# Swapping side chains on a nanobody against superoxide dismutase

The target was Cu-Zn superoxide dismutase from Thermodesulfobacteriota.

Target sequence: MHLKSLFAVGCTLTLLTAAGNAAGQEKAGAVATLTGTEGKGFGTVSFTEGPHGLLLEADLENLPPGTLAFHLHATGACSPDFKAAGGHLNPTNKKHGVLAAEGPHLGDMPNIHVPPSGKVQFELFLPDLNLDKGENQLLDQDGTSVIIHKQSDDYKTDPAGGAGDRIACGVVKK

Starting nanobody, numbered sequentially along the chain: QVQLQESGGGLVQAGGSLRLSCAASGSTRSLIFEGWYRQAPGKQREFVAISFGRIIMIAGSVKGRFTISRDNAKNTVYLQMNSLEPEDTAVYYCNVGTIDGDYWGQGTQVTVSA

Computed backbone of the complex, before any changes:
């Protein structure tokens, strides 16, 4: 739910059918808080479940400028060196890359484009993912993590698009 | 090879709307992602909206105002731009991706006056 600004000023009549909400926080079903290997904060990625998939919302900061790979990884662990996150989320055993004939991984996402400020905000609609039920769950027994890489994803080269080192990681948690 | 033809740019007053079109021709059977980027004077090109397989990605700065869509019969991707602000003034570029690489349009100017 979101109320329009004008209704909030004079709308004593519209609240009878809507549950009271704390400022949109009820919409997020899970959040990943991204940190670097030395504890630097990089912001958050939240997941909201809808009837047709997940809405991912990112509010990121302190990132190096440029084009960086952004992926979901198959294990909900970031310690000790982000290798604990495993490979890309890939329940159907495909190859990496949306531009690869035998791809993509379920966790393969568009690159993010970080401006000089180091701050980037975006949303993704993920039509084939579910949070914790049905097929293609993020919160199965292994969990899921969000990883940002140092370099861009070439969208084609198995297993990680040539994206280089993992510079930020956050475990997806309810 | 893929060729891209952008259209729909122009001058509009703040609060107005524009619809950009990007028609793809050539070897279009392998189109996999399509998107819009923009570049304002003196700034780096920035992402606006991408259709990436079935995933839709929208920049936070245009969330709730811009919508990306596609007409598969015409191989055309659209950017519907509502509630335009002067900060949206930029050259808008269409980008499409194929197995053989990605392609960029020449850009279309959008100018939003106060």
């Amino acid at each position: 739910m979101h109320l329009k600004s004008l209704f909030a000023v004079g709308c004593t009549l519209t609240l009878l059918t809507a549950a009271g909400n704390a400022a949109g926080q009820e919409k997020a079903g899970a959040v990943a808080t991204l940190t670097g290997t030395e504890g630097k904060g990089f912001g958050t990625v939240s997941f909201t479940e809808g009837p047709h998939g997940l809405l991912l919302e990112a509010d990121l900061e302190n990132l190096p400028p440029g084009t960086l790979a952004f992926h979901l990884h198959a294990t909900g662990a970031c310690s000790p060196d982000f290798k604990a996150a495993g490979g890309h989320l890939n329940p159907t055993n495909k190859k990496h890359g949306v531009l690869a004939a035998e791809g993509p991984h379920l966790g393969d996402m568009p690159n993010i484009h970080v401006p000089p400020s180091g701050k980037v905000q975006f949303e993704l609609f993920l039509p084939d993912l579910n949070l914790d039920k049905g097929e293609n769950q993020l919160l199965d027994q292994d969990g899921t993590s969000v990883i940002i890489h140092k370099q861009s994803d070439d969208y084609k080269t198995d297993p990680a698009g040539g994206a280089g080192d993992r510079i930020a990681c956050g475990v997806v948690k309810k | 090879q893929v060729q891209l033809q952008e259209s729909g740019g122009g001058l509009v007053q703040a609060g107005g709307s524009l619809r950009l079109s990007c028609a793809a021709s050539g070897s279009t059977r392998s189109l996999i992602f399509e998107g819009w980027y923009r570049q304002a004077p003196g700034k780096q090109r920035e992402f606006v909206a991408i259709s990436f397989g079935r995933i839709i990605m929208i920049a936070g700065s245009v969330k709730g105002r811009f919508t990306i869509s596609r007409d598969n019969a015409k191989n055309t991707v659209y950017l519907q731009m509502n509630s335009l602000e002067p900060e949206d003034t930029a050259v808008y570029y269409c980008n499409v991706g194929t197995i053989d690489g990605d392609y960029w349009g020449q850009g279309t100017q959008v100018t939003v006056s106060a």

All structures and binding effects here came from computation, not measurement.

## 1. Gly97 to Tyr

Gly97 to Tyr in the binder was expected to lower affinity for the target. This CDR3 glycine only grazed target Leu99. Tyrosine reached target Tyr155, but binder Phe33 lost its contact with Leu99, suggesting that the added ring disturbed nearby packing.

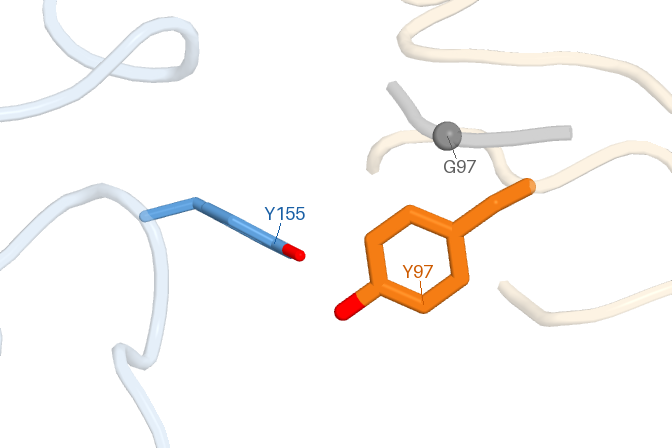
Gly97 to Tyr beside target Tyr155, with the old side chain gray, the new one orange and target residues blue. Each close-up shows one of several predicted models, with close polar atoms joined by dashes; the text goes by what most predictions agree on, which may be fewer bonds.

## 2. Phe33 to Gly, Ile56 to Thr, Ile99 to His

For these three swaps, the predicted binding verdict was strongly unfavorable. Binder Phe33 in CDR1 had rested on target Leu99 and Tyr155, while the backbones of Ile56 in CDR2 and Ile99 in CDR3 hydrogen-bonded to target Phe125 and Lys156, respectively. The variant could not be placed reliably. Lost hydrophobic packing at position 33 was a plausible cause, though not an isolated one.

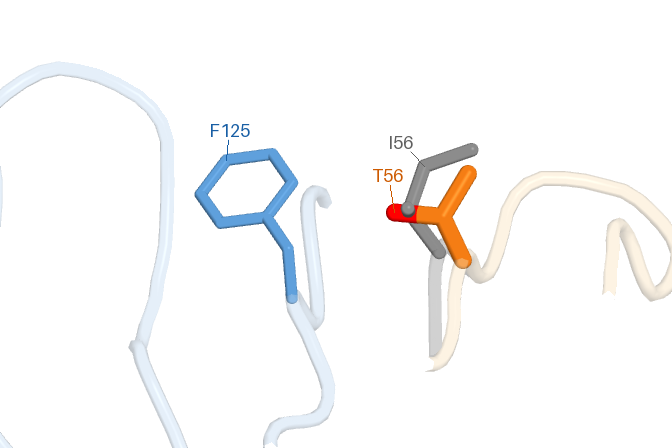
Ile56 to Thr beside target Phe125.

## 3. Ile32 to Trp, Phe33 to Glu

Relative to the running best, these CDR1 swaps made the modelled interaction weaker. Ile32 had contacted target Val98 and Leu99, whereas tryptophan met Leu99 and Tyr155. Glu33 gave up phenylalanine's packing and merely brushed target His113 and Tyr155. A charge probably suited this greasy patch poorly, although the bulky tryptophan may have contributed.

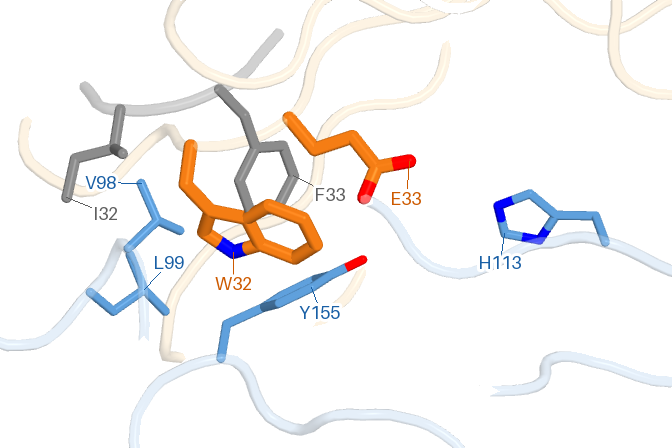
Ile32 to Trp and Phe33 to Glu with target Val98, Leu99, His113 and Tyr155.

## 4. Ile55 to Arg

Our calculations indicated that Ile55 to Arg favored complex formation. This CDR2 isoleucine had nestled against target Met109, Pro110, Leu124 and Leu126. Arginine lay along Leu126 and Pro127, hydrogen-bonded to the backbone of Leu106 and Asp108, and formed a salt bridge with Asp128.

Its long stem and charged tip apparently served both the nonpolar and polar parts of this surface. Nearby, binder Phe52 traded target Val98, Met109 and Tyr155 for Leu124. Arg55 was carried forward.

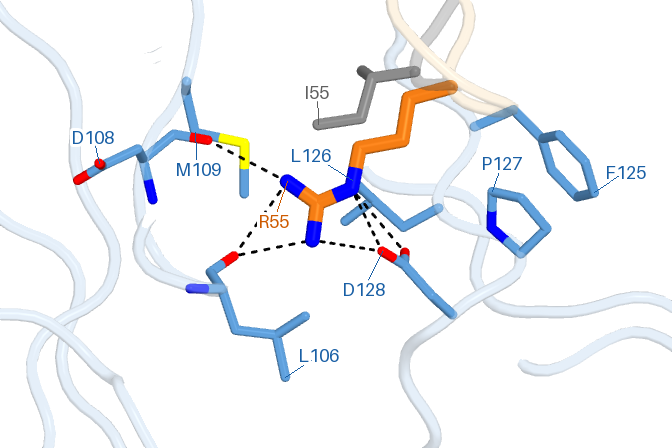
Ile55 to Arg among target residues including Leu106, Asp108, Leu126 and Asp128.

## 5. Phe52 to Arg, Arg55 to Asn

These CDR2 swaps drew a computed verdict of a large loss. Phe52 had leaned on target Pro110 and Leu124, and Arg55 had supplied its new polar network. No dependable binding arrangement emerged. Short, neutral asparagine could not replace the salt bridge, and arginine at 52 may have suited its nonpolar neighbors badly.

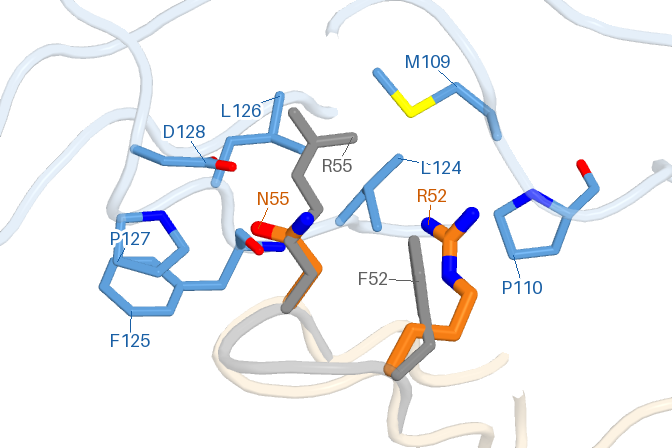
Arg55 to Asn and Phe52 to Arg, laid onto the earlier pose near target Pro110, Leu124 and Asp128.

## 6. Ile56 to Leu

All told, the Ile56 to Leu variant was predicted to bind about as well as the running best. Both residues paired backbone to backbone with Phe125 on a target strand, a bond that needs no particular side chain. Binder Phe47 picked up target Phe122 without evident benefit, and the swap was not kept.

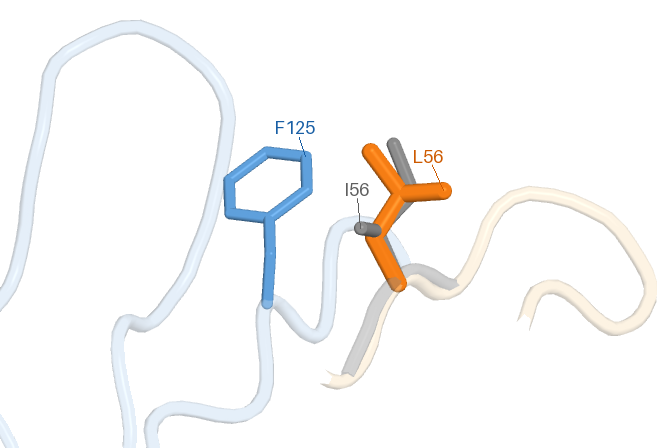
Ile56 to Leu beside target Phe125.

## 7. Phe33 to His

Phe33 to His in the binder was expected to lower affinity sharply. Phenylalanine had covered target Leu99, while histidine left the complex without a trustworthy structure. As a lone swap, it suggested that this spot needed hydrophobicity more than it needed a ring.

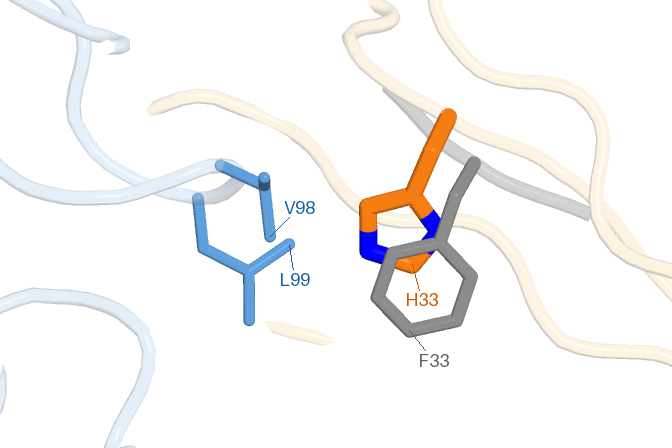
Phe33 to His beside target Val98 and Leu99.

## 8. Phe33 to Ile, Glu34 to Met, Ile56 to Leu

Looking at this trio, the predicted binding verdict was favorable. Where Phe33 had reached only target Leu99, Ile33 engaged Val98, Leu99 and Tyr155, so a branched aliphatic side chain may have fitted better. Leu56, neutral on its own earlier, kept the backbone bond to target Phe125. Position 34 made no lasting target contact before or after, but an indirect effect remained possible. All three swaps were kept.

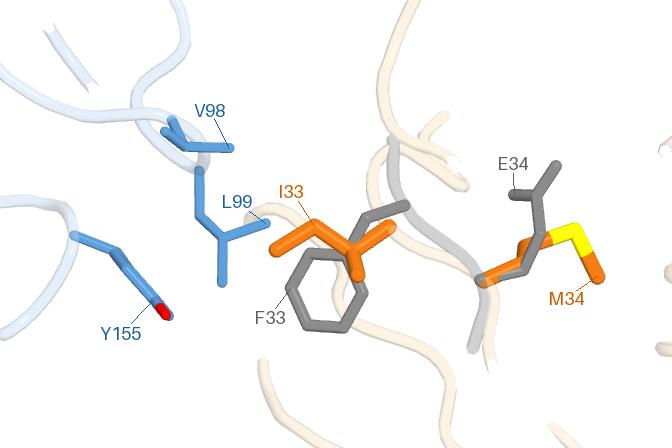
Phe33 to Ile and Glu34 to Met with target Val98, Leu99 and Tyr155.

## 9. Phe52 to Met, Arg54 to Tyr, Leu56 to Asn

Against the running best, these CDR2 swaps made the modelled interaction far weaker. Phe52 had touched target Pro110 and Leu124, Arg54 had rested on Pro127, and Leu56 had paired with Phe125. The variant's placement was too uncertain for its contacts to explain the loss.

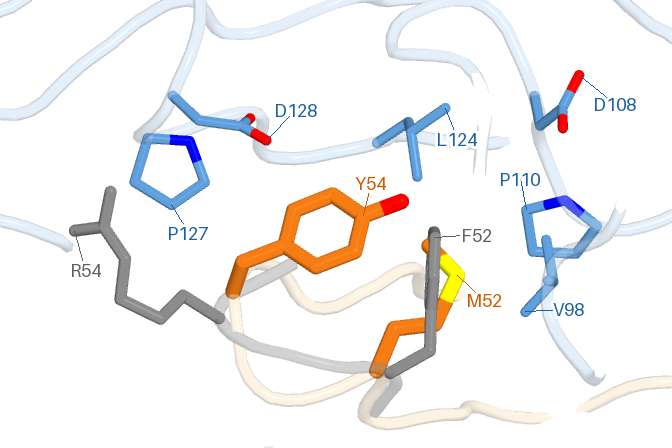
Arg54 to Tyr and Phe52 to Met, laid onto the earlier pose near target Pro110, Leu124 and Pro127.

## 10. Phe52 to Glu, Gly97 to Tyr

Our calculations indicated that this pair strongly disfavored complex formation. No convincing complex was found. Glutamate put a charge where phenylalanine had met target Pro110 and Leu124, possibly compounding the cost of Tyr97, which had already been unfavorable alone.

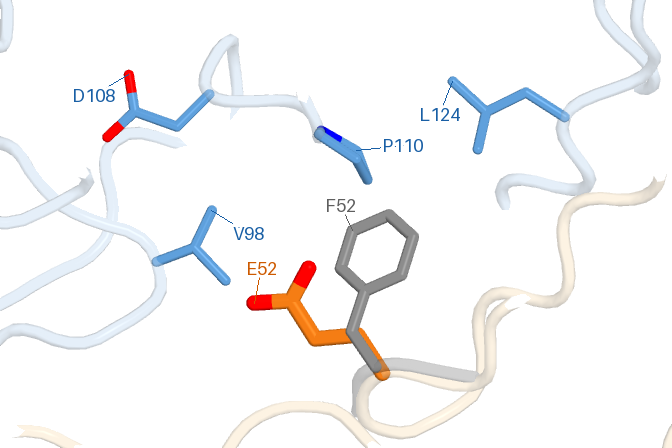
Phe52 to Glu, laid onto the earlier pose near target Val98, Asp108, Pro110 and Leu124.

## 11. Phe52 to Ile, Arg55 to Phe, Met57 to Asn

The computed verdict on these three swaps was a heavy loss. The binder's position became unreliable, so any cause was an inference. Phenylalanine could not reproduce Arg55's polar bonds, asparagine replaced a methionine lying against target Pro110, Phe122 and Leu124, and Ile52 altered another contact with that hydrophobic surface.

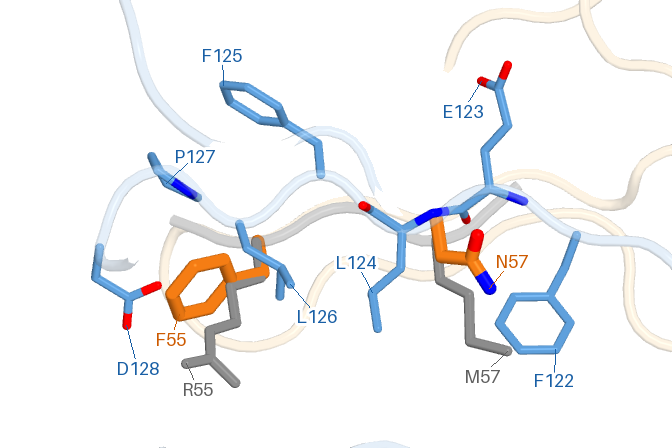
Met57 to Asn and Arg55 to Phe, laid onto the earlier pose along target Phe122 through Asp128.

## 12. Leu56 to Trp, Gly97 to Gln

All told, this variant was predicted to bind more strongly. Trp56 kept the backbone bond to target Phe125 and added packing against it, a natural role for a broad aromatic ring. Gln97 only skimmed target Leu99 and Tyr155.

The binder also shifted: its Ile99 exchanged target Ala101 for Leu99, and its Ile32 left Val98. Tryptophan offered the more visible explanation, but neither swap was tested alone. Both were carried forward.

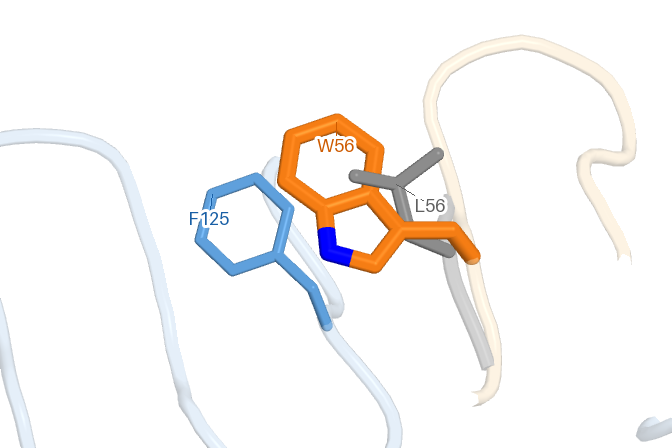
Leu56 to Trp beside target Phe125.

## 13. Trp56 to Leu, Ile99 to Ser

Together, these swaps were expected to leave affinity roughly intact. Leu56 lost the packing against target Phe125, and Ser99 lost that against Leu99 and Lys156, yet both kept their backbone hydrogen bonds. The binder resettled, bringing its Ile32 onto target Val98 and its Tyr37 onto His113, which perhaps compensated. The running best stayed.

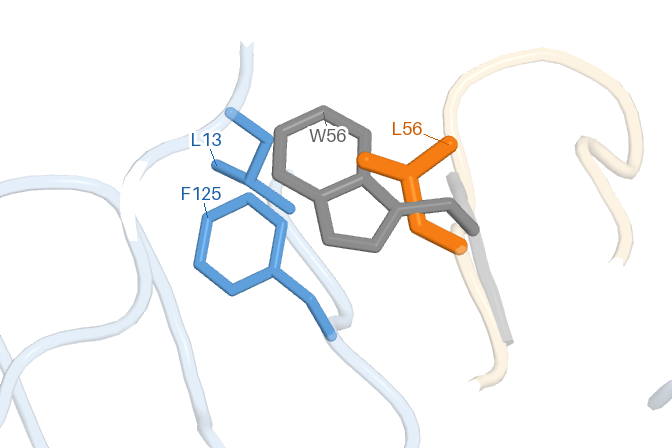
Trp56 to Leu with target Leu13 and Phe125.

## 14. Arg54 to Lys, Ile58 to Pro

For this CDR2 pair, the predicted binding verdict was very unfavorable. Arg54 had contacted target Pro127, and Ile58 had paired with the backbone of Glu123. The variant had no reliable placement. Proline lacks a backbone NH and fits strands poorly, making it the likelier cause.

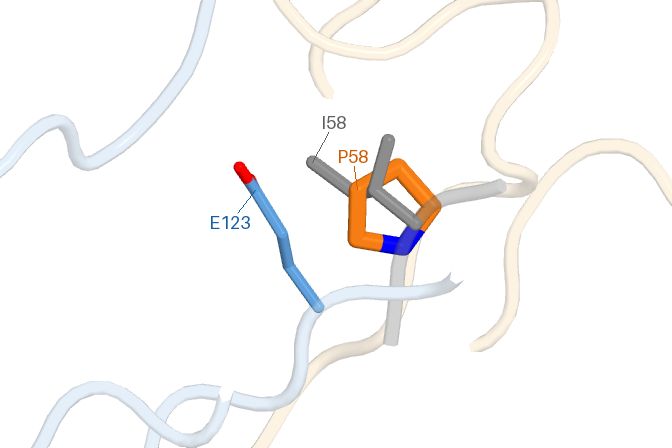
Ile58 to Pro beside target Glu123.

## 15. Ile32 to Leu, Ile58 to Pro

Relative to the running best, these swaps made the computed interaction much weaker. In a shifted complex, Leu32 lost target Leu99 and only grazed Val98. Pro58 retained a backbone bond with target Glu123 and packed against it, so the contacts did not fully explain the drop. Strain from proline would fit both trials containing it.

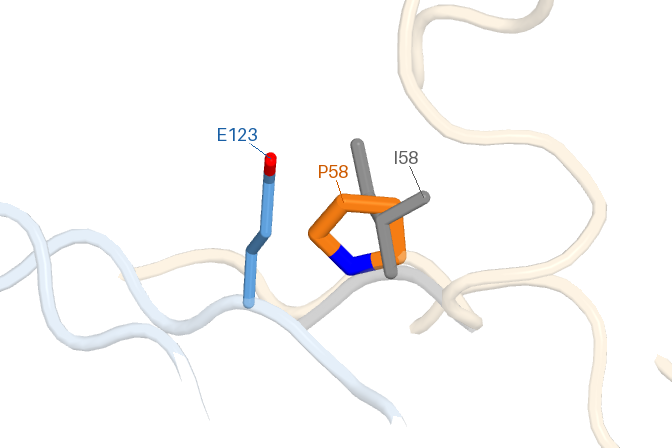
Ile58 to Pro with target Glu123.

## 16. Ile33 to Val, Phe52 to Lys

Our calculations indicated that these swaps greatly disfavored complex formation. The smaller Val33 lost target Tyr155 and scarcely reached Val98 and Leu99. Lys52 met target Val98 instead of Pro110 and Leu124, and as the binder moved, its Ile99 lost Leu99. Packing seemed to loosen at both hydrophobic patches.

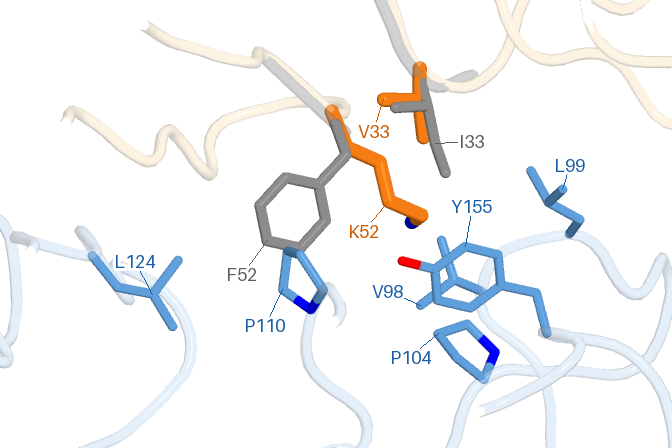
Phe52 to Lys and Ile33 to Val among target residues including Val98, Leu99, Pro110, Leu124 and Tyr155.

## 17. Phe52 to Ser, Arg54 to Ser

The computed verdict on the two serines was about neutral. Firm contacts became glancing ones, with Ser52 near target Val98 and Pro110, and Ser54 near Phe125 and Pro127. A shift brought binder Tyr37 onto target His113 and binder Arg55 onto Met109, possibly offsetting this. Losing Phe52's ring was therefore unlikely to explain the earlier losses by itself. Neither swap was kept.

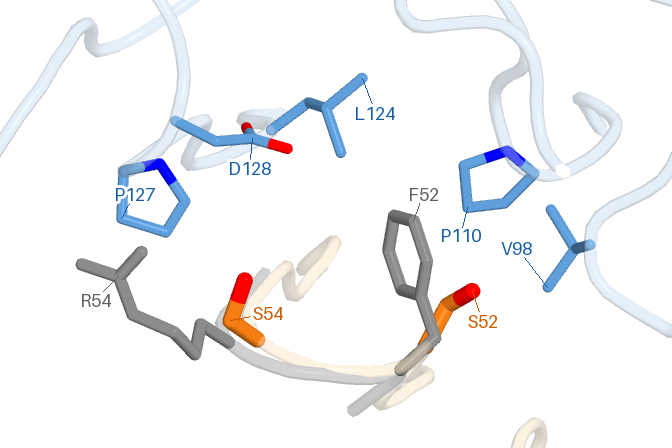
Phe52 to Ser and Arg54 to Ser with target Val98, Pro110, Leu124, Pro127 and Asp128.

## The final design

The best design came from trial 12 and was predicted to bind far better than the start. It carried Ile33, Met34, Arg55, Trp56 and Gln97.

Final sequence: QVQLQESGGGLVQAGGSLRLSCAASGSTRSLIIMGWYRQAPGKQREFVAISFGRRWMIAGSVKGRFTISRDNAKNTVYLQMNSLEPEDTAVYYCNVQTIDGDYWGQGTQVTVSA

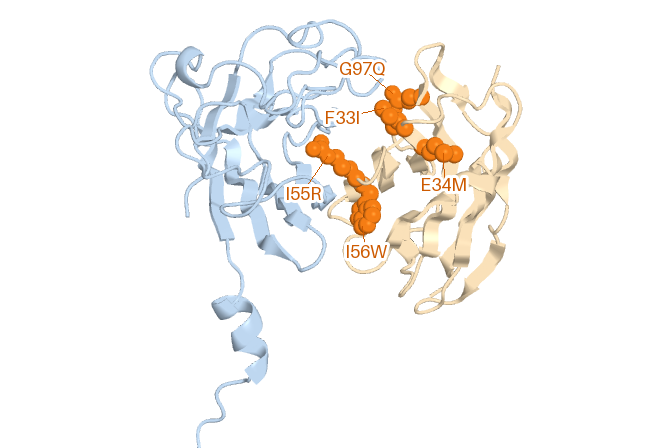
The final complex, with the target pale blue, the binder pale orange and the changed side chains as orange spheres.

## What this target wants

The predictions favored a binder whose backbone at positions 56, 58 and 60 paired with target Phe125, Glu123 and Gln121. Isoleucine, leucine and tryptophan all supported this at 56, with tryptophan adding packing. Arginine at 55 gave the only gain traced to a single swap, reaching target Asp128 and the backbone of Leu106 and Asp108.

They also favored hydrophobic cover for two patches: binder Ile32, Ile33 and Ile99 around target Val98, Leu99 and Tyr155, and binder Met57 and Phe52 around target Pro110, Phe122 and Leu124. Serines at 52 and 54 were tolerated together.

The predictions argued against histidine at 33 and tyrosine at 97. Less directly, because these came with other swaps, they disfavored glycine or glutamate at 33, a charge at 52, removal of Arg55, small polar residues at 56 or 57, and proline at 58.